The target was the Bacteroidales UPF0102 protein DBY24_06620: MAKHNLLGVRGEEAAARFLMFRDYSILEQNWRVGHLEVDIIAQKRGLLIFVEVKTLADTNVILPEEHVDEEKREHLIKAAEAYLKIKNLDQQVRFDIISVTGSEPPYEIRHIENAFEVPPTFVGR

The starting nanobody, numbered sequentially along its chain, was: EVQLVESGGGLVQTGDSLRLSCAASGSISSDAQMAWFRQAPGKQRELVARVKGDGKAKYADFAKVRFTISRDTAKQTVYLQMSSLRPEDTAVYYCAVLEGDIIYWGQGTQVTVSS

Folding the sequences together gives this model.
């Protein structure tokens, strides 16, 4: 019997498929090095995009999803620097949020491009 | 609510061709995007091809030479013409529609390519 909890694990898959529809190439899913983790790393027109995926099971909750907290922001910046170094890349980067809403398909997806600015100390392009 | 019904899958031999079709029930806008994805056992679902409302198509690298996506906007139907099929093309093929910020999925049609 299929598990009825299909809903809780699917947000990152839904986000990746949404990005594929929008002409992004998916480079990594659940990329990890040491303690650093990125949900999705994608590429579009030479731009390298680091994506945080947020899942919301309750479709009647309205939250300001345009920002990550400072700790997660620093985490993503460090992960991006590590990825660029490991892959020997010098591309420009962007940090995005994708919110996936719904307890089961079809999911509603909000894509927030450039959710926060690259800090002045960032070593990437 | 949009429902998608795929057809045209089956068992074929290496080198054969198949044409998949997918009809959408319910009204979709003319600028909705339609696509085919596939999922082999134990693998993540991957894009095969998508076509925008203006007719522009994009293909995964593995599909670019051997597969052709097309759509009939009046019938709300998307097609995938697959040629020179190989055993690694064996998968469940899913139709998908992106309408606004929502993706609708079909139940899938099995394609099996024997050597």
């Amino acid at each position: 019997m299929a598990k009825h909890n299909l809903l809780g694990v699917r947000g990152e898959e839904a986000a990746a498929r949404f990005l594929m529809f929008r002409d992004y190439s998916i480079l990594e899913q659940n990329w990890r090095v040491g303690h650093l983790e990125v949900d999705i790393i994608a590429q579009k027109r030479g731009l390298l995009i680091f994506v945080e995926v947020k899942t919301l099971a309750d479709t009647n909750v309205i939250l300001p999803e345009e920002h990550v907290d400072e700790e997660k922001r620093e985490h993503l910046i460090k992960a991006a620097e590590a990825y660029l170094k490991i892959k020997n890349l010098d591309q420009q980067v962007r940090f995005d949020i994708i919110s996936v809403t719904g307890s089961e398909p079809p999911y509603e997806i909000r894509h927030i491009e450039n959710a926060f600015e690259v800090p002045p100390t960032f070593v990437g392009r | 609510e949009v429902q998608l019904v795929e057809s045209g899958g089956g068992l074929v031999q290496t080198g054969d061709s198949l044409r998949l079709s997918c009809a959408a029930s319910g009204s979709i806008s003319s600028d909705a995007q339609m696509a085919w994805f596939r999922q082999a056992p134990g693998k993540q679902r991957e894009l095969v091809a998508r076509v925008k409302g203006d007719g522009k198509a994009k293909y995964a690298d593995f599909a670019k030479v051997r597969f052709t996506i097309s759509r009939d906007t009046a019938k709300q139907t998307v097609y995938l013409q697959m040629s020179s099929l190989r055993p690694e093309d064996t998968a469940v093929y899913y139709c998908a529609v992106l309408e606004g910020d929502i993706i609708y999925w079909g139940q899938g049609t099995q394609v099996t390519v024997s050597s």

All structures and binding changes here were computed predictions, not experimental observations.

## Candidate 1

The binder swaps were I to V at position 28 and L to P at position 98. I28 had no steady target contact, while L98 in CDR3 rested against target F18, F21 and R22. The predicted effect on binding was strongly unfavorable, and no reliable pose emerged. Proline may have distorted the loop, though neither swap was tested alone.

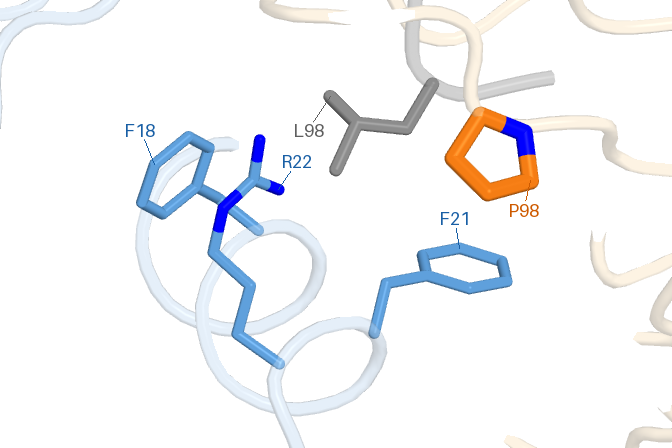
L to P at position 98 beside target F18, F21 and R22, with the old side chain gray, the new orange and target residues blue. In every panel, a dashed line is a polar contact in that particular model; the description keeps to bonds found in a majority of the models.

## Candidate 2

Next came I to P at position 102 and I to L at position 103. I102 had touched target P106, and I103 target F18 and F21. The modelled binder gripped far less firmly than the starting design and had no convincing placement. Proline plausibly disturbed the CDR3 backbone.

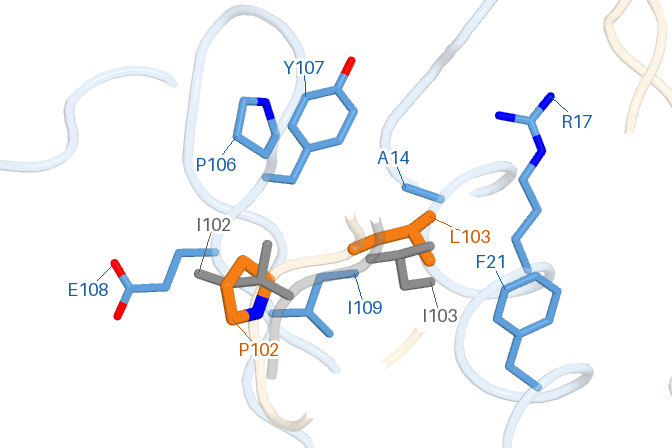
The swaps at 102 and 103 near target F21 and P106.

## Candidate 3

This paired V to D at position 97 with G to R at position 100. V97 had only grazed target F21, and the G100 backbone had hydrogen-bonded to target R22. Predicted affinity trailed the start's by a wide margin. The pose was uncertain, but burying a charge or losing glycine's flexibility could have been costly.

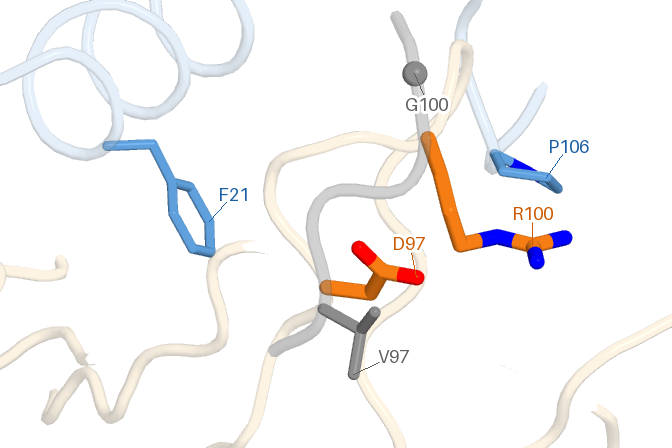
The swaps at 97 and 100, overlaid on the earlier pose, with target F21 and P106.

## Candidate 4

Here A to M at position 35 accompanied D to I at position 101. A35 in CDR1 had contacted target F21, while D101 lay against target I109, their backbones hydrogen-bonded. The mutant was expected to bind far less avidly than the start. It had no dependable pose, so crowding by the larger methionine was only a guess.

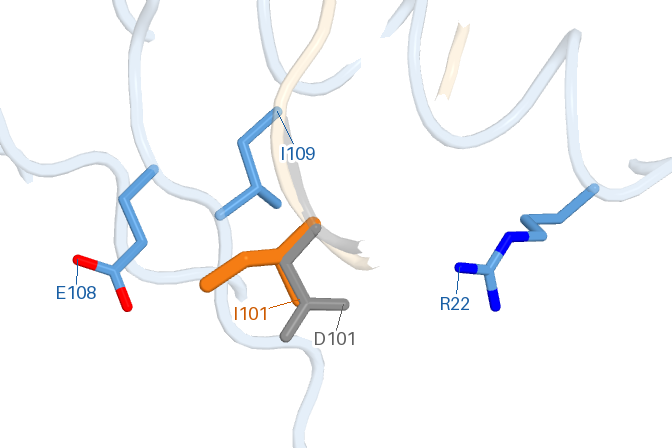
D to I at position 101, overlaid on the earlier pose, with target R22, E108 and I109.

## Candidate 5

The swaps were I to A at position 103 and Y to L at position 104. I103 had covered target F18 and F21, and Y104 target P106. Together they seemed to diminish computed affinity sharply, leaving the pose unresolved. The smaller side chains probably buried less nonpolar surface.

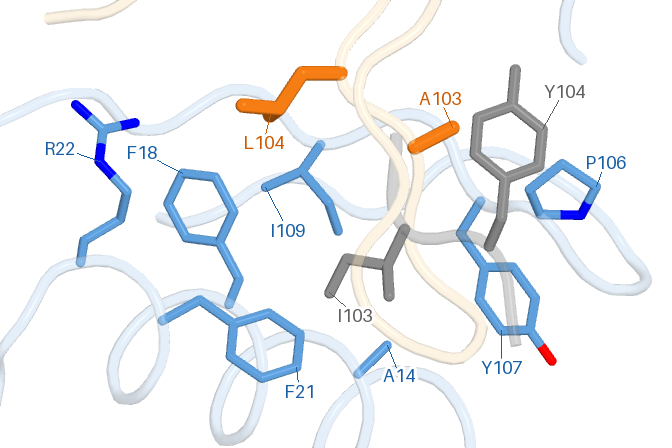
The swaps at 103 and 104 near target F18, F21 and P106.

## Candidate 6

A single swap, D to R at position 101, changed the residue paired with target I109. The predicted effect was strongly favorable, making this the best design so far.

R101 kept the backbone bond and leaned on target R110 despite their like charges. Binder I103 gained a backbone bond with target Y107 and contact with I109, and binder W105 reached target A14. Binder K52's salt bridge and K58's hydrogen bond to target D23 were lost, as was L98's contact with target R22. Removing a negative charge near target E108 may have let CDR3 pair better with that strand.

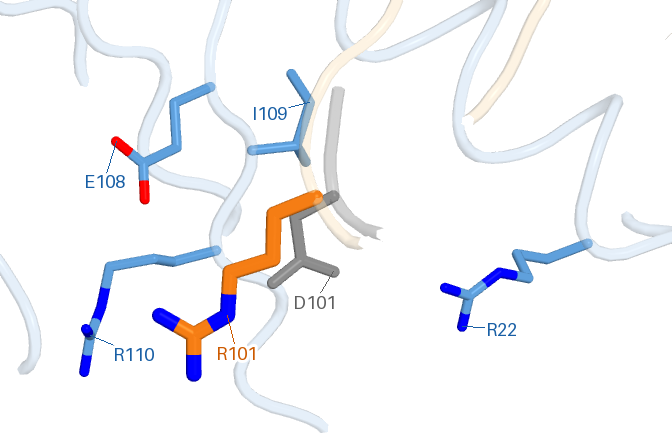
D to R at position 101 with target R22, E108, I109 and R110.

## Candidate 7

With R101 carried forward, the swaps were K to H at position 58 and L to R at position 98. K58 in CDR2 had formed a salt bridge with target D23, and L98 had met target F18 and F21. The modelled grip was far looser than that of the best design so far, with no trustworthy pose. Arginine likely suited the aromatic patch poorly, and mostly neutral histidine would make a weak partner for aspartate.

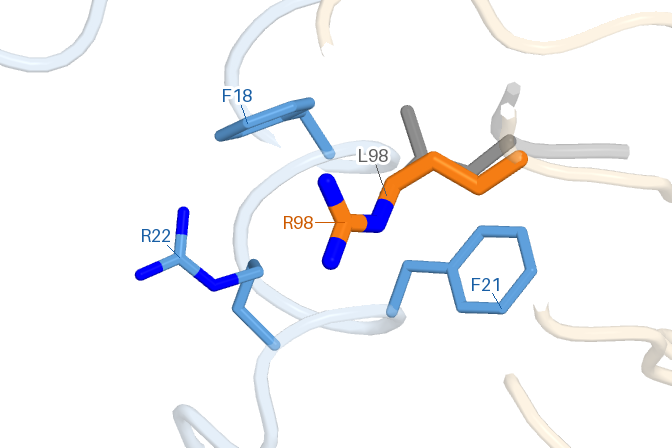
L to R at position 98 beside target F18, F21 and R22.

## Candidate 8

This combined R to W at position 50 with I to M at position 102. R50 had salt-bridged to target D23, while I102 touched target P106 and E108. Computed affinity fell far behind the best design so far, and the placement was unclear. Tryptophan could not keep the salt bridge, which may have contributed.

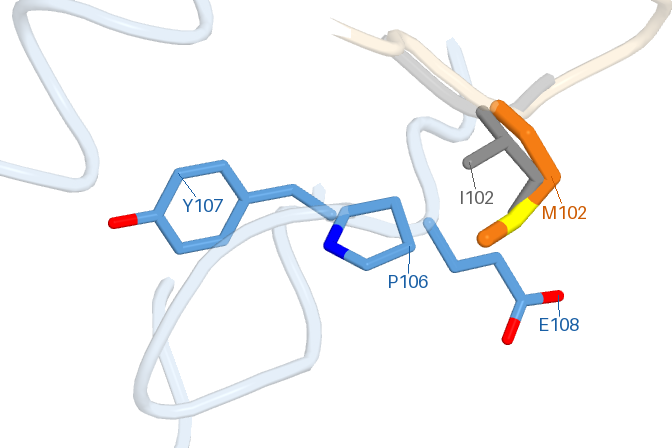
I to M at position 102 with target P106, Y107 and E108.

## Candidate 9

L to F at position 98 enlarged the side chain facing target F18 and F21. This mutant was expected to bind less avidly than the best design so far. F98 touched both rings and binder R50 reached target F21, but binder I103 lost target R17 and its backbone bond to Y107, and binder W105 lost target A14. The bulkier ring probably displaced the loop.

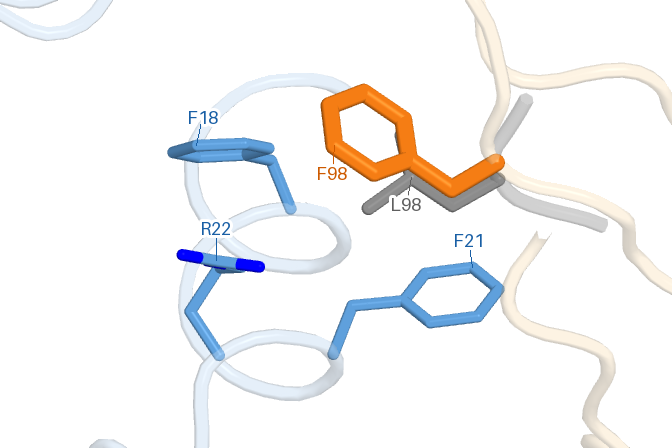
L to F at position 98 beside target F18, F21 and R22.

## Candidate 10

Next were R to N at position 50 and R to Y at position 101. R50 had paired with target D23, and R101 had engaged target I109 and R110. The swaps appeared to cut predicted affinity severely.

N50 traded the salt bridge for a hydrogen bond to the target's F21 backbone, and Y101 kept only its backbone bond. Binder K52 picked up target D23, but I103 and W105 lost the same contacts as in candidate 9. Weaker strand pairing may have mattered, though either swap could have been responsible.

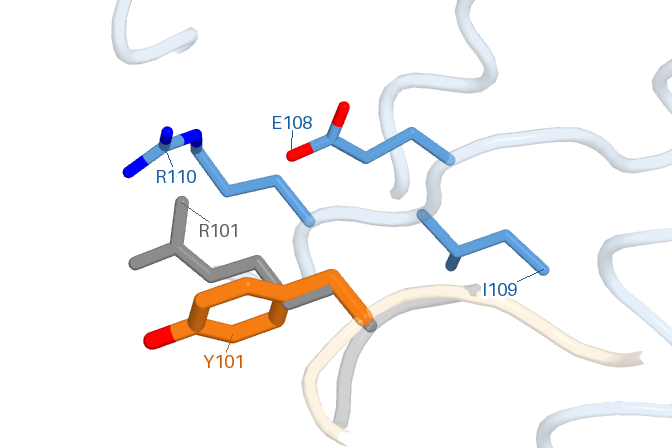
R to Y at position 101 with target E108, I109 and R110.

## Candidate 11

This joined R to N at position 101 with I to L at position 103. R101 had sat by target I109 and R110, and I103 against target R17, F21, Y107 and I109. The predicted effect was favorable, and both swaps were kept.

Both backbone bonds survived. N101 added a hydrogen bond to target R22, as did the binder's G100 backbone, while L103 nestled against target A14 and F21. Binder R50 and W105 gained contact with target F21 and E13, respectively. A neutral, polar residue at 101 plausibly eased repulsion from target R110, but leucine's share could not be separated.

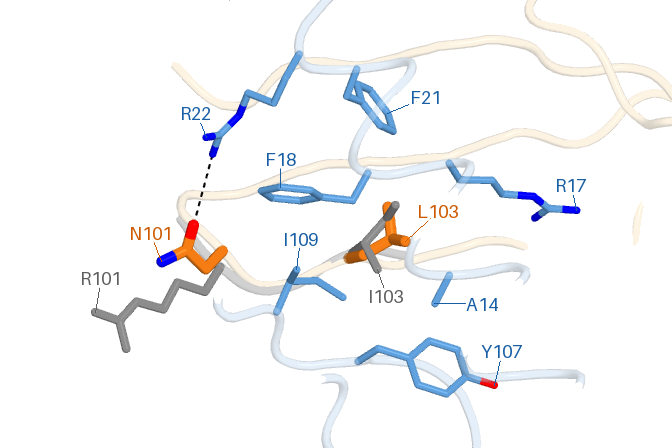
The swaps at 101 and 103 among target A14, F21, R22, Y107 and I109.

## Candidate 12

N to W at position 101 replaced the residue bonded to target R22 and I109. The modelled binder held less firmly than the best design so far. W101 kept the backbone bond and touched target F18, I109 and H111, and binder L98 reached target R22. However, asparagine's bond to R22 disappeared and binder W105 left target E13. Extra surface apparently did not repay those losses.

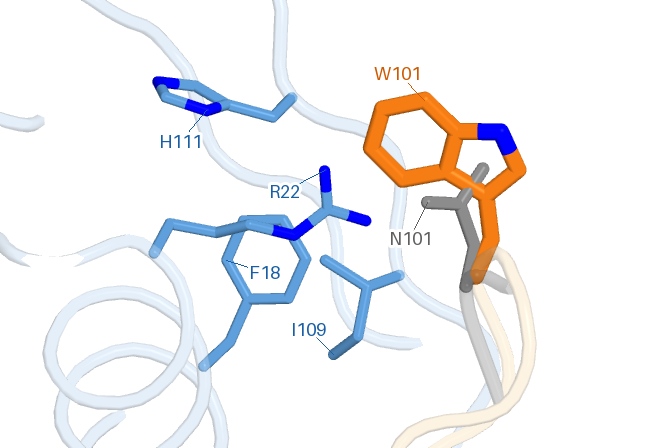
N to W at position 101 with target F18, R22, I109 and H111.

## Candidate 13

L to F at position 98 returned, now alongside N101 and L103, with the leucine still facing target F18 and F21. Predicted affinity lagged far behind the best design so far. F98 retained both contacts, but binder G100 and N101 lost their bonds to target R22, and binder R45 lost its salt bridge to target E13. Again, the larger ring seemed to unsettle contacts elsewhere.

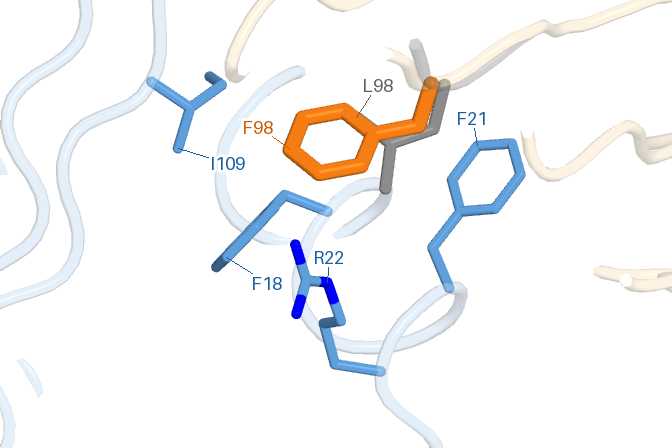
L to F at position 98 with target F18, F21, R22 and I109.

## Candidate 14

The swaps were A to L at position 96 and I to V at position 102. A96 had touched target F21, and I102 target P106 and E108. The mutant was expected to bind more avidly than the best design so far, and replaced it.

L96 spanned target R17 and F21, V102 kept only target P106, and binder R50 gained a hydrogen bond to the target's F21 backbone. Leucine may have filled spare room beside the helix, although neither swap was isolated.

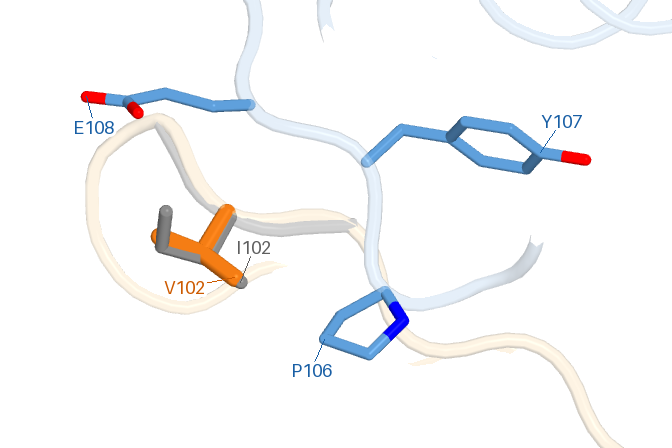
I to V at position 102 with target P106, Y107 and E108.

## Candidate 15

This paired L to M at position 98 with L to Y at position 103. L98 had contacted target F18 and F21, and L103 target A14, F21 and the Y107 backbone. The pair seemed to reduce computed affinity greatly, with no credible pose. Tyrosine was perhaps too large for the space against the helix.

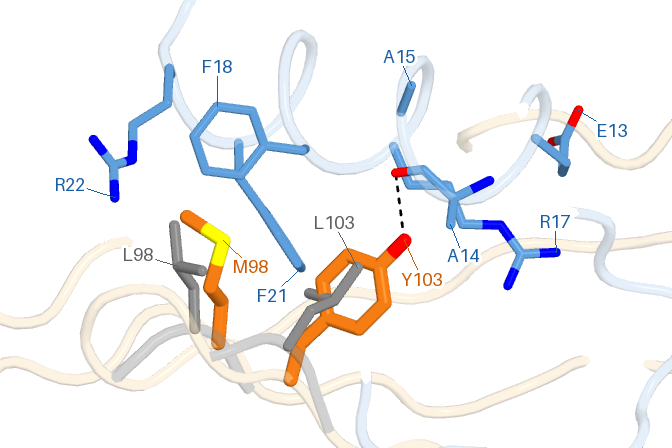
The swaps at 98 and 103 near target A14, F18 and F21.

## Candidate 16

Here N to Y at position 101 came with L to P at position 103. N101 had bonded to target R22 and I109, and L103 to target Y107. The predicted effect was strongly unfavorable, and no pose could be trusted. Proline lacks a backbone NH, so it likely disrupted strand pairing, though tyrosine may also have hurt.

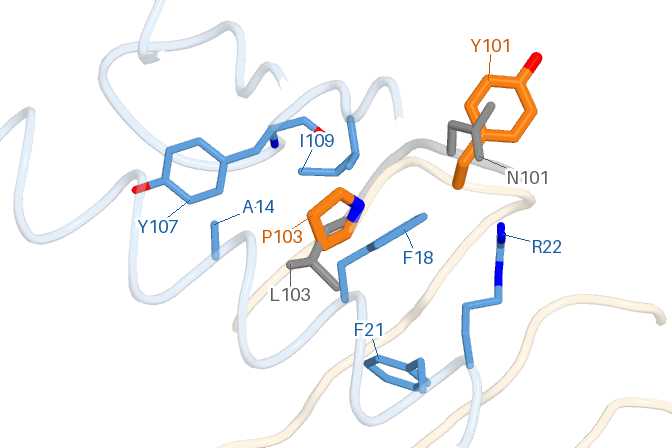
The swaps at 101 and 103, overlaid on the earlier pose, with target R22, Y107 and I109.

## What the predictions favored

Candidate 14 was best overall, carrying L96, N101, V102 and L103, and was predicted to bind far better than the start: EVQLVESGGGLVQTGDSLRLSCAASGSISSDAQMAWFRQAPGKQRELVARVKGDGKAKYADFAKVRFTISRDTAKQTVYLQMSSLRPEDTAVYYCLVLEGNVLYWGQGTQVTVSS

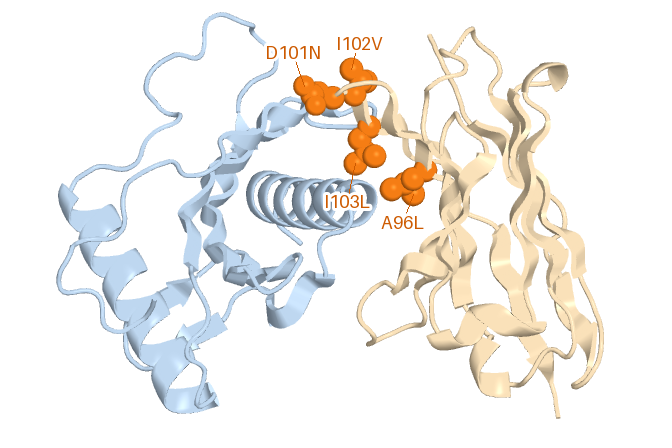
The final complex, with the target pale blue, the binder pale orange and changed side chains as orange spheres.

The predictions favored covering the target helix around F21 with medium-sized aliphatic side chains: leucines at binder positions 96, 98 and 103, supported by A35, F37 and W105. They also favored backbone pairing of binder 101 and 103 with target I109 and Y107, a small polar residue at 101 to reach target R22, and a compact hydrophobe at 102 against target P106. Around this core, the binder's positive R50, K52 and K58 met target D23, and its R45 met target E13.

The clearest things to avoid were phenylalanine at 98 and aspartate or tryptophan at 101. Prolines in CDR3, a charge at 98, much smaller or larger residues at 103 and loss of R50 also looked unfavorable, but were seen only in paired swaps.